Biochemist: The target is a DUF2383 domain-containing protein from Xanthomonadaceae: MTDTSSNLTDLIEISEDGYAFYEEAAQKVKDKKLSALFARMAKVKSELAQELSGEVKAPAGRRKPAKKGESSLGDLARAYAGLRKQEPGSERFVRMAEVEGQLQTTFQKVVLDRDHSFVVRVLAKQYVSKAEVLNKELRAANRGA

The starting antibody Fv, numbered sequentially along each chain, is: VH: QVQLVQSGAEVKKPGSSVKVSCKASGGSVSKLNISWVRQAPGQGLEWMGWIVRLVGAKNYAQKFQGRVIITADESSNTAYMELNSLKSEDTAVYYCAKLSSYYDSDTGYNRPIALDIWGQGTMVTVSS VL: DIVLTQTPLSLPVSLGDQASISCRSSQSLVDSYGNSYLHWYLQKPGQSPKLLIYKVSNRFSGVPDRFSGSGSGTDFTLKISRVEAEDLGVYFCSQSLRIFRTTFGAGTKLELK

Modelled complex:
């Protein structure tokens, strides 16, 4: 995990990735309780992505070329793409819970990061509150089988 | 095989509201990402918003925030777009369209990107 | 807030001509995976729009290979190698870089001169 500062574009992108992942997972899983949980995760991610996107100051063109391995999210930047490539099953479920815990920690750091605007920090705090509840449910579903 | 069939043309007075329906067949409306796009006569396409499948989350273009309500009713298998406080500038053909994801095996990621199935359009005329 | 600027707004052609339509974005449409979220639609007279090309260069099912898309970053081009009568209509570019903030270009009318 990289240091305390994650740029807004990376936060938006990981939220969109999470939305796409859970929306698909909700459709594919047979267990109705899991489907409902994944749908709630997708909703929270979509709302976060939408709200954060409203805070972008849009420059003409890209400001910095991305360098390989230099996302402000480090390895977490590709986490949902990695999950998307795994076969559904208990190993993927464990990894999902790990990713969500790491993401919750990332947004907890955003709450205190003065490089982000007040509005972005408030949105991060609101997300952390929802993520705590959902991530506990996700971990419980992983253990209860 | 999904098809989208819209309600008929409407003539409205300024200040009133219109509710356009978009009935799905060949699939459940609750499993579709339905987007709404309008086109004023002789003009281009203008995205209005969409409703996210399963979760029902709504995303509205800034221009329409506060005036547009997008919903879906699973019992009738129909999506709706309601536009309030109509003005003459709202005269347009209104389309519903399915927003679809296309898997890219090179990136391993799949997200909604394009509108592949469109309704036939509903002409809404706002005149005094 | 991403603005797409199409040029030209009107493109008169003869059948068999090569045609080229430009779309320029007010900001980069590239995500961290290298995907560019620029799409093309064709609206024939009296019809709903139809998806033509997605993600810059991918032809949608049933689209003839005389259509090709190219570009990256902020500058994108749709080319038609040999215009046929069925290709006439209005071409729109569209972007979906943020999946909750879609916009369209103003359109380019391909018409017989």
């Amino acid at each position: 995990m990289t240091d305390t500062s994650s740029n807004l574009t990376d936060l938006i992108e990981i939220s969109e990735d999470g939305y796409a992942f859970y929306e698909e997972a909700a459709q594919k899983v047979k267990d109705k309780k899991l489907s409902a949980l994944f749908a709630r995760m997708a909703k929270v991610k979509s709302e976060l992505a939408q709200e954060l996107s409203g805070e972008v100051k849009a420059p003409a063109g890209r400001r910095k070329p991305a360098k390989k391995g230099e996302s402000s999210l480090g390895d977490l930047a590709r986490a949902y793409a990695g999950l998307r490539k795994q076969e559904p099953g208990s190993e993927r479920f464990v990894r999902m819970a790990e990713v969500e815990g790491q993401l919750q920690t990332t947004f907890q750091k955003v709450v205190l990061d003065r490089d982000h605007s007040f509005v972005v920090r408030v949105l991060a705090k609101q997300y952390v509150s929802k993520a705590e509840v959902l991530n506990k449910e996700l971990r419980a579903a992983n253990r209860g089988a | 095989q999904v098809q989208l069939v819209q309600s008929g043309a409407e003539v409205k007075k300024p200040g009133s509201s219109v509710k356009v329906s978009c009935k799905a067949s060949g699939g459940s409306v609750s499993k579709l990402n339905i987007s709404w796009v309008r086109q004023a006569p002789g003009q281009g396409l203008e995205w209005m918003g969409w409703i996210v499948r399963l979760v029902g989350a709504k995303n509205y273009a800034q221009k329409f925030q506060g005036r547009v309500i997008i919903t879906a009713d699973e019992s009738s298998n129909t999506a709706y777009m309601e536009l309030n406080s109509l003005k003459s500038e709202d005269t347009a053909v209104y389309y519903c369209a399915k927003l679809s994801s296309y898997y890219d095996s090179d990136t391993g990621y799949n997200r909604p990107i394009a509108l592949d199935i469109w309704g036939q359009g509903t002409m809404v005329t706002v005149s005094s | 807030d991403i603005v797409l600027t199409q040029t030209p707004l009107s493109l008169p052609v003869s059948l068999g001509d090569q045609a080229s339509i430009s779309c320029r974005s007010s900001q980069s449409l590239v995500d961290s995976y290298g995907n560019s979220y620029l799409h093309w639609y064709l609206q024939k007279p009296g019809q709903s729009p139809k998806l033509l090309i997605y993600k810059v260069s991918n032809r949608f099912s049933g689209v003839p290979d005389r259509f090709s898309g190219s570009g990256s970053g902020t500058d994108f081009t749709l080319k038609i190698s040999r215009v046929e009568a069925e290709d006439l209509g209005v071409y729109f570019c569209s972007q979906s870089l943020r999946i909750f903030r879609t916009t369209f270009g103003a359109g380019t009318k391909l018409e017989l001169k």

Structural biologist: Nothing here is measured; every structure and every effect on binding is a computed prediction.

Biochemist: What does heavy-chain N33R/T107D/R111Y with light-chain S36G do?

Structural biologist: Predicted affinity falls sharply, and the antibody has no reliable placement. Heavy-chain R111 originally forms a salt bridge with target E16, which neutral tyrosine cannot do. The other positions start with little or no contact, but any of the mutations could contribute.

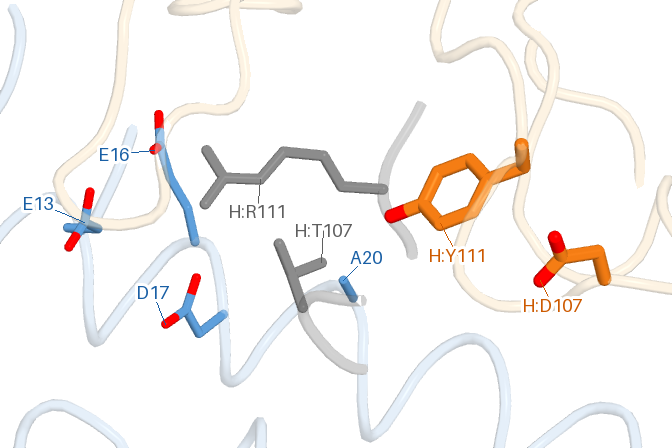
Heavy-chain R111Y/T107D overlaid on the earlier pose near target E16 and D17, with old side chains gray, new ones orange and target residues blue. Only one of the repeated predictions is pictured each time, with dashes for its possible hydrogen bonds; only those that persist from model to model count as bonds in the text.

Biochemist: And heavy-chain T107D with light-chain R98E?

Structural biologist: It scores far below the start, with no dependable binding geometry. Light-chain R98 normally rests against target I12 and pairs with E16. Glutamate would put a negative charge beside that acid, so repulsion is a plausible cause.

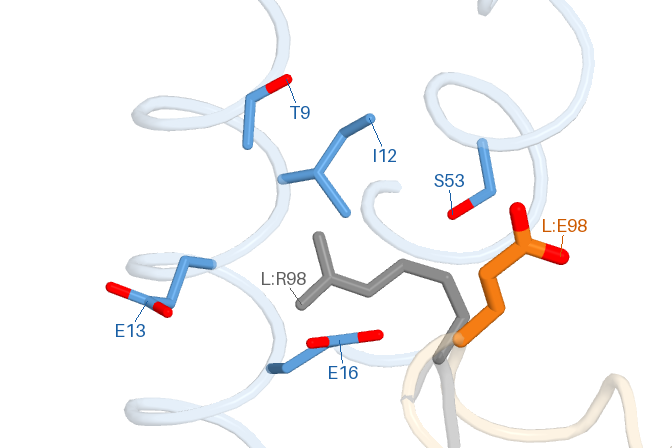
Light-chain R98E overlaid on the earlier pose near target I12, E13 and E16.

Biochemist: What about heavy-chain N59T/D106E/G108S with light-chain F100I?

Structural biologist: That is predicted to diminish binding greatly, leaving the complex uncertain. In the start, light-chain F100 lies against target Y19, S46, A49 and Q50, while heavy-chain N59 hydrogen-bonds to that glutamine. Branched isoleucine may not cover the surface as a flat ring does, and threonine may miss the bond.

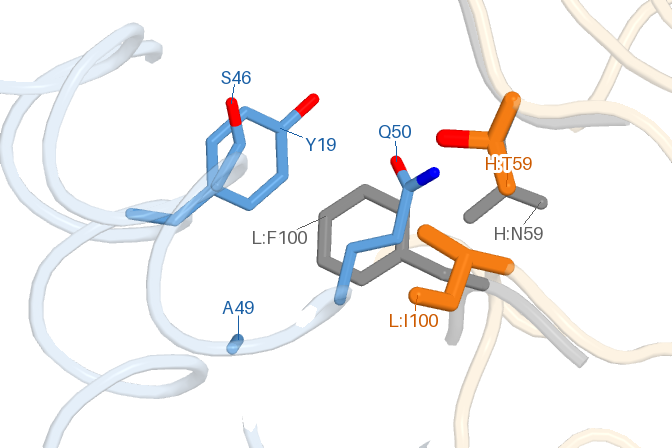
Light-chain F100I and heavy-chain N59T overlaid on the earlier pose near target Y19, S46, A49 and Q50.

Biochemist: How does heavy-chain K58R with light-chain R98K fare?

Structural biologist: Predicted affinity drops steeply, and no convincing pose emerges. Both mutations preserve charge. Heavy-chain K58 only grazes target Q50, so I suspect light-chain R98, whose broad guanidinium group may engage target E16 in a way lysine cannot.

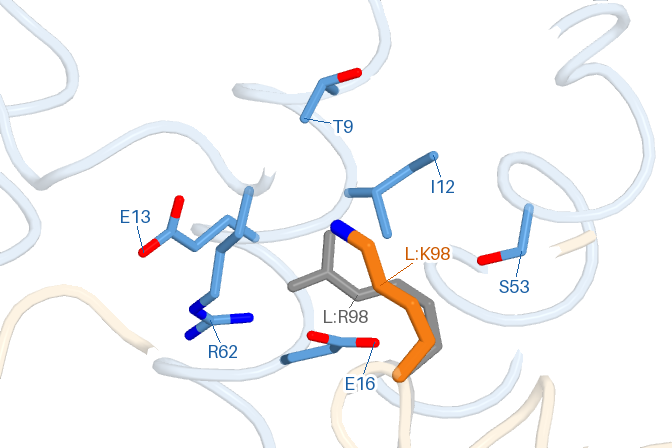
Light-chain R98K near target I12, E13 and E16.

Biochemist: What happens with heavy-chain R53N/N110H/R111I and light-chain L97I?

Structural biologist: The combination is predicted to be very harmful, and its orientation is unresolved. It removes the heavy-chain arginines that pair with target E23 and E16, while the other positions start with marginal contact. Losing positive charge against this acidic surface may matter.

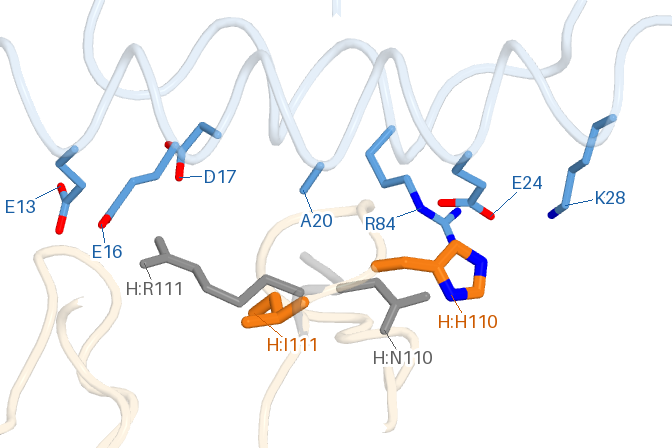
Heavy-chain N110H/R111I overlaid on the earlier pose near target E16, A20 and R84.

Biochemist: And heavy-chain R111H with light-chain S32T/Y33D/F100S?

Structural biologist: This variant scores far below the start and cannot be placed reliably. On the light chain, serine gives up F100's aromatic packing, and aspartate replaces a tyrosine that hydrogen-bonds to target D17, inviting repulsion. The other mutations alter partners of target E13 and E16, so no single cause stands out.

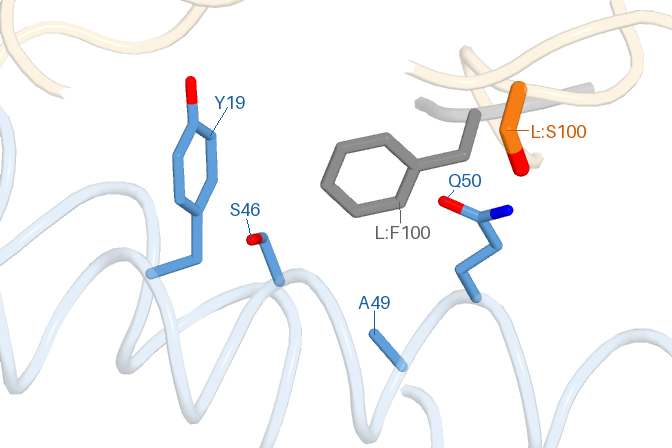
Light-chain F100S overlaid on the earlier pose near target Y19, S46, A49 and Q50.

Biochemist: What comes of heavy-chain V55W with light-chain R101N?

Structural biologist: Predicted affinity falls a long way. Tryptophan keeps valine's contacts with target A39 and K43 and adds Y19, E23 and A42. However, heavy-chain L54 leaves target Q27, and light-chain position 101 loses target S53. The bulky ring may displace its neighbor, or the missing arginine may be responsible.

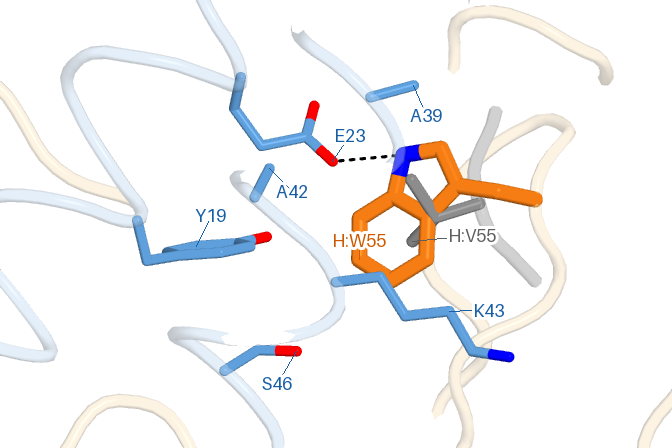
Heavy-chain V55W near target Y19, E23, A39, A42 and K43.

Biochemist: How about light-chain S32W/L97H?

Structural biologist: It is predicted to be harmless but no improvement, so the start remains the running best. Tryptophan retains hydrogen bonding to target E13 and spreads across D10, I14, L73 and A77, while histidine makes only glancing contact. Heavy-chain R111 loses its salt bridge to target E16, so gains and losses may cancel, or that bridge may be dispensable.

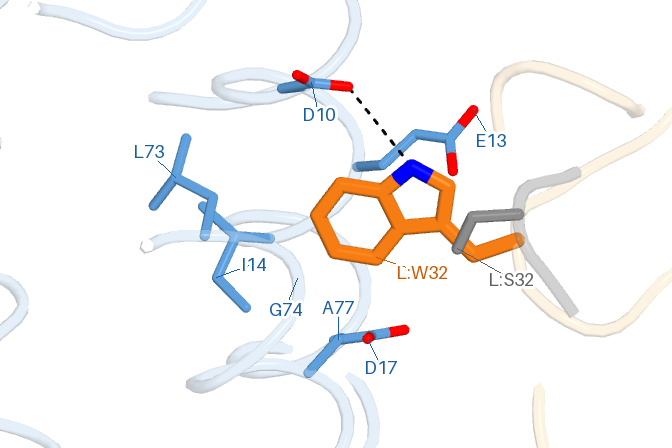
Light-chain S32W near target D10, E13, I14, L73 and A77.

Biochemist: And heavy-chain N59R with light-chain R98G?

Structural biologist: That pair is predicted to diminish binding severely, with no trustworthy pose. Glycine removes the side chain that meets target I12 and E16 and may loosen the loop. The new arginine could also be too long to preserve asparagine's bond with target Q50.

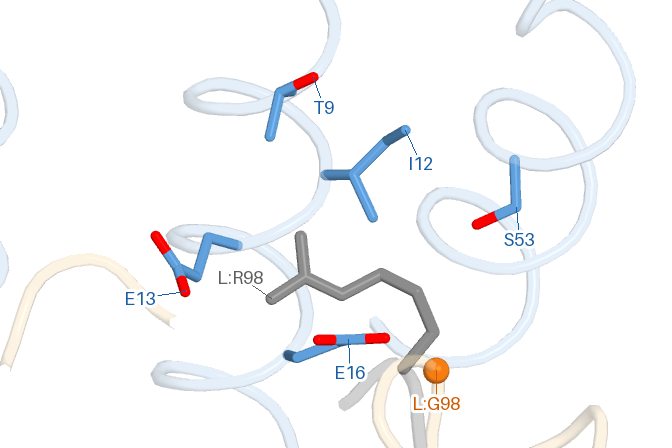
Light-chain R98G near target I12 and E16.

Biochemist: What about heavy-chain V55L/G108N with light-chain F100Y/R101S?

Structural biologist: It scores far below the running best, and its placement is uncertain. Tyrosine keeps the ring beside target S46, A49 and Q50, but its hydroxyl may lack room or a partner. Leucine might likewise crowd valine's site by target A39 and K43. Neither effect is isolated.

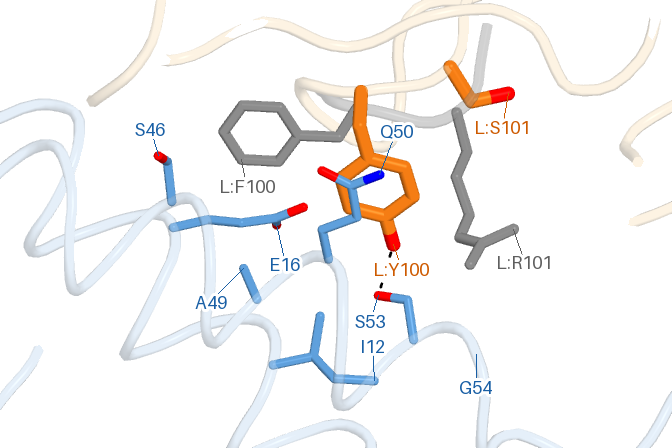
Light-chain F100Y/R101S near target S46, A49, Q50 and S53.

Biochemist: How does heavy-chain V52N with light-chain D31R fare?

Structural biologist: Predicted affinity rises, making this the running best. Where valine simply touches target Y19, asparagine hydrogen-bonds to Y19 and E23. Heavy-chain N33 and W50 also engage that tyrosine, although heavy-chain R53 loses its salt bridge to target E23. Light-chain position 31 goes from brushing target E13 to forming salt bridges with E13, E16 and D17. Both mutations look chemically suitable, and either could drive the gain.

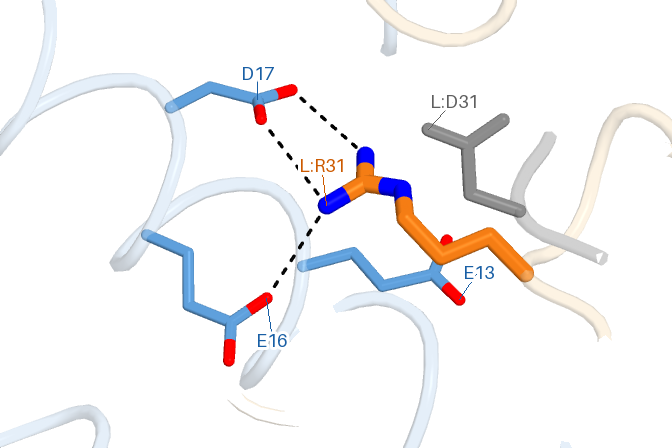
Light-chain D31R near target E13, E16 and D17.

Biochemist: On that background, what does heavy-chain N33R with light-chain R98F do?

Structural biologist: It scores below the running best. Heavy-chain position 33 trades its hydrogen bond to target Y19 for a salt bridge with E23, and heavy-chain N52 also lets go of the tyrosine. Phenylalanine contacts target T9, I12, S53 and V56 but cannot pair with E16. The new contacts apparently fail to repay those losses.

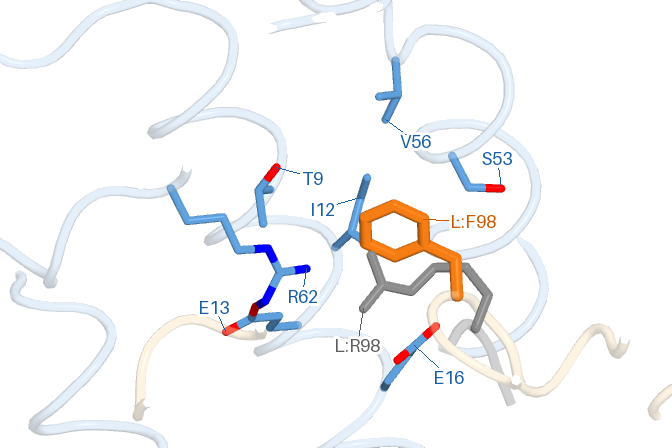
Light-chain R98F near target T9, I12, E16, S53 and V56.

Biochemist: And light-chain R98L/I99T?

Structural biologist: Those mutations are predicted to be harmful. Leucine only skims target I12 and E16, and arginine's salt bridge is gone. Threonine preserves the backbone hydrogen bond to target E16 but loses isoleucine's contact with Y19, perhaps because it is smaller and more polar.

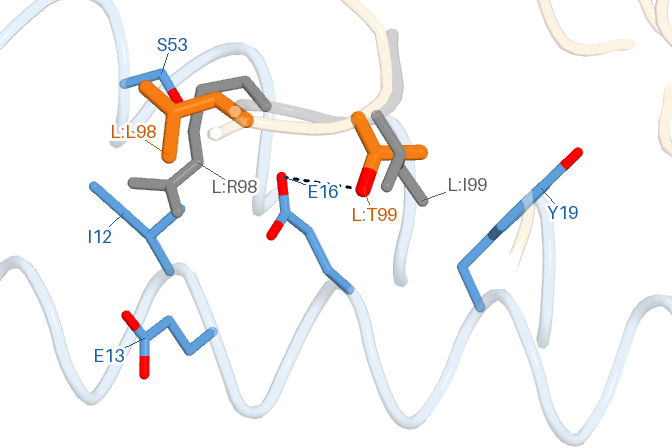
Light-chain R98L/I99T near target I12, E16 and Y19.

Biochemist: What happens with heavy-chain N52P/V55I/P112L and light-chain R98K?

Structural biologist: Predicted affinity falls sharply, and no credible pose remains. Proline cannot reproduce asparagine's hydrogen bonds to target Y19 and E23, and isoleucine adds bulk where valine meets those residues, A42 and K43. Light-chain R98K again accompanies a large loss, though never alone.

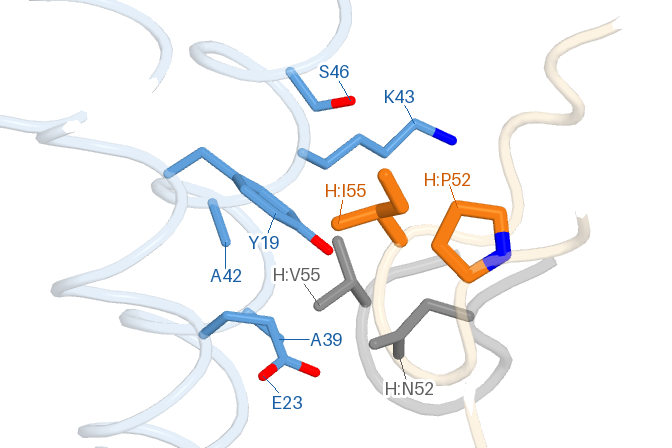
Heavy-chain V55I/N52P near target Y19, E23, A42 and K43.

Biochemist: How about heavy-chain K58T/N110S with light-chain R31N/I99M?

Structural biologist: Predicted affinity is about unchanged, so the running best stays. Methionine keeps isoleucine's contacts with target E16 and Y19. Light-chain position 31 loses its salt bridges, while light-chain R98 gains one with target E13 and the backbone of heavy-chain S110 bonds to target R84. Either these compensate, or light-chain R31 contributes less than its contacts suggest.

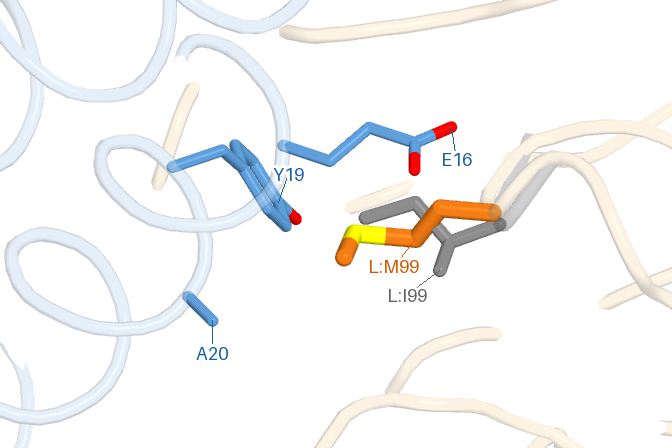
Light-chain I99M near target E16, Y19 and A20.

Biochemist: And heavy-chain N33R/T107S/N110Y with light-chain R31D?

Structural biologist: It scores roughly level with the running best and is not kept. Light-chain position 31 gives up its salt bridges, and heavy-chain positions 33 and 52 lose their bonds to target Y19. Meanwhile, heavy-chain R33 pairs with target E23, and the new tyrosine leans on target E24 and R84. The pose shifts too, which obscures individual effects.

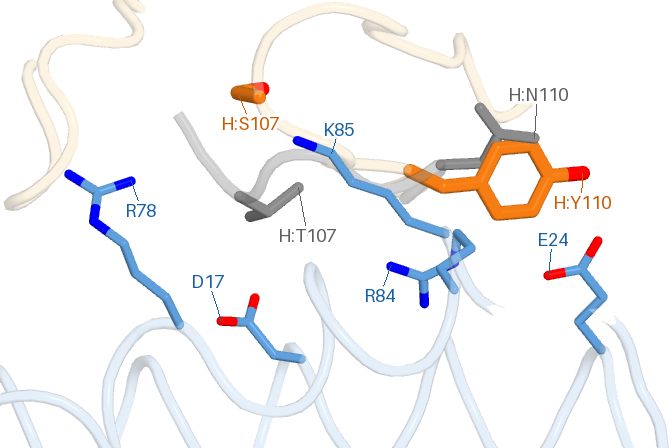
Heavy-chain N110Y/T107S near target D17, E24, R84 and K85.

Biochemist: What does heavy-chain N33Q/R53E with light-chain R31D/S32H do?

Structural biologist: It is predicted to boost binding and becomes the running best. Glutamine retains the hydrogen bond to target Y19. Histidine drops serine's bonds to target D10 and A66 but keeps those to E13 and packs against it. Light-chain position 31 loses its salt bridges, while light-chain Y33 gains hydrogen bonds to target D17 and the A77 backbone, which may compensate. Heavy-chain position 53 has no stable contact before or after, so contacts do not explain its role. No one mutation can take the credit.

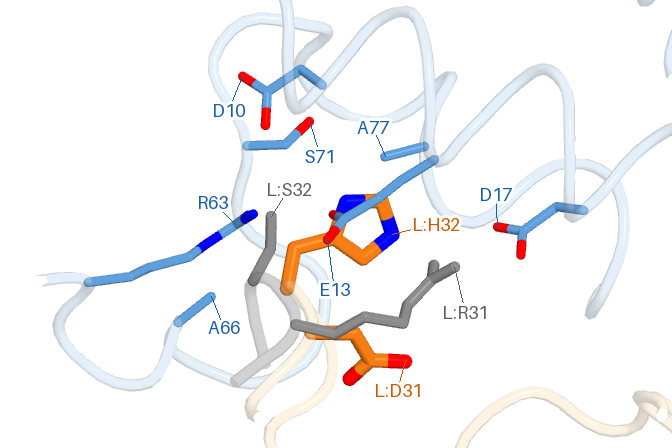
Light-chain S32H/R31D near target D10, E13, D17 and A77.

Biochemist: Which design is best overall?

Structural biologist: That last variant, which scores far above the start and has a confidently predicted interface. It carries heavy-chain N33Q/V52N/R53E and light-chain S32H, with light-chain D31 restored: VH: QVQLVQSGAEVKKPGSSVKVSCKASGGSVSKLQISWVRQAPGQGLEWMGWINELVGAKNYAQKFQGRVIITADESSNTAYMELNSLKSEDTAVYYCAKLSSYYDSDTGYNRPIALDIWGQGTMVTVSS VL: DIVLTQTPLSLPVSLGDQASISCRSSQSLVDHYGNSYLHWYLQKPGQSPKLLIYKVSNRFSGVPDRFSGSGSGTDFTLKISRVEAEDLGVYFCSQSLRIFRTTFGAGTKLELK

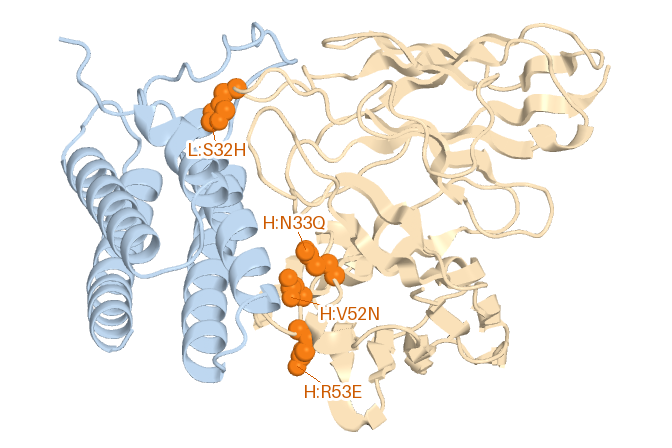
The whole final complex, with the target pale blue, the binder pale orange and side chains that differ from the start as orange spheres.

Biochemist: So what does this target want from a binder?

Structural biologist: The predictions favor polar partners for its acidic helical face, with close packing around target Y19. On the light chain, that means R98 pairing with target E13 and E16, a hydrophobic side chain at 99 against target Y19, and F100 across target Y19, S46, A49 and Q50. Light-chain H32 and Y33 supply hydrogen bonds to target E13 and D17, and arginine at light-chain 31 appears optional.

On the heavy chain, the predictions favor amides at 33 and 52 that hydrogen-bond to target Y19, with N52 also reaching target E23, and a compact valine at 55. Heavy-chain residues 108 to 110 extend the interface over target D17, E24 and R84.

They argue against replacing light-chain R98 or F100, even conservatively, or enlarging heavy-chain V55. Replacing heavy-chain R111 also looks risky, although its original salt bridge is absent from the final interface. Since every variant combines mutations, these preferences are inferences, but fit seems to matter more than added bulk or positive charge alone.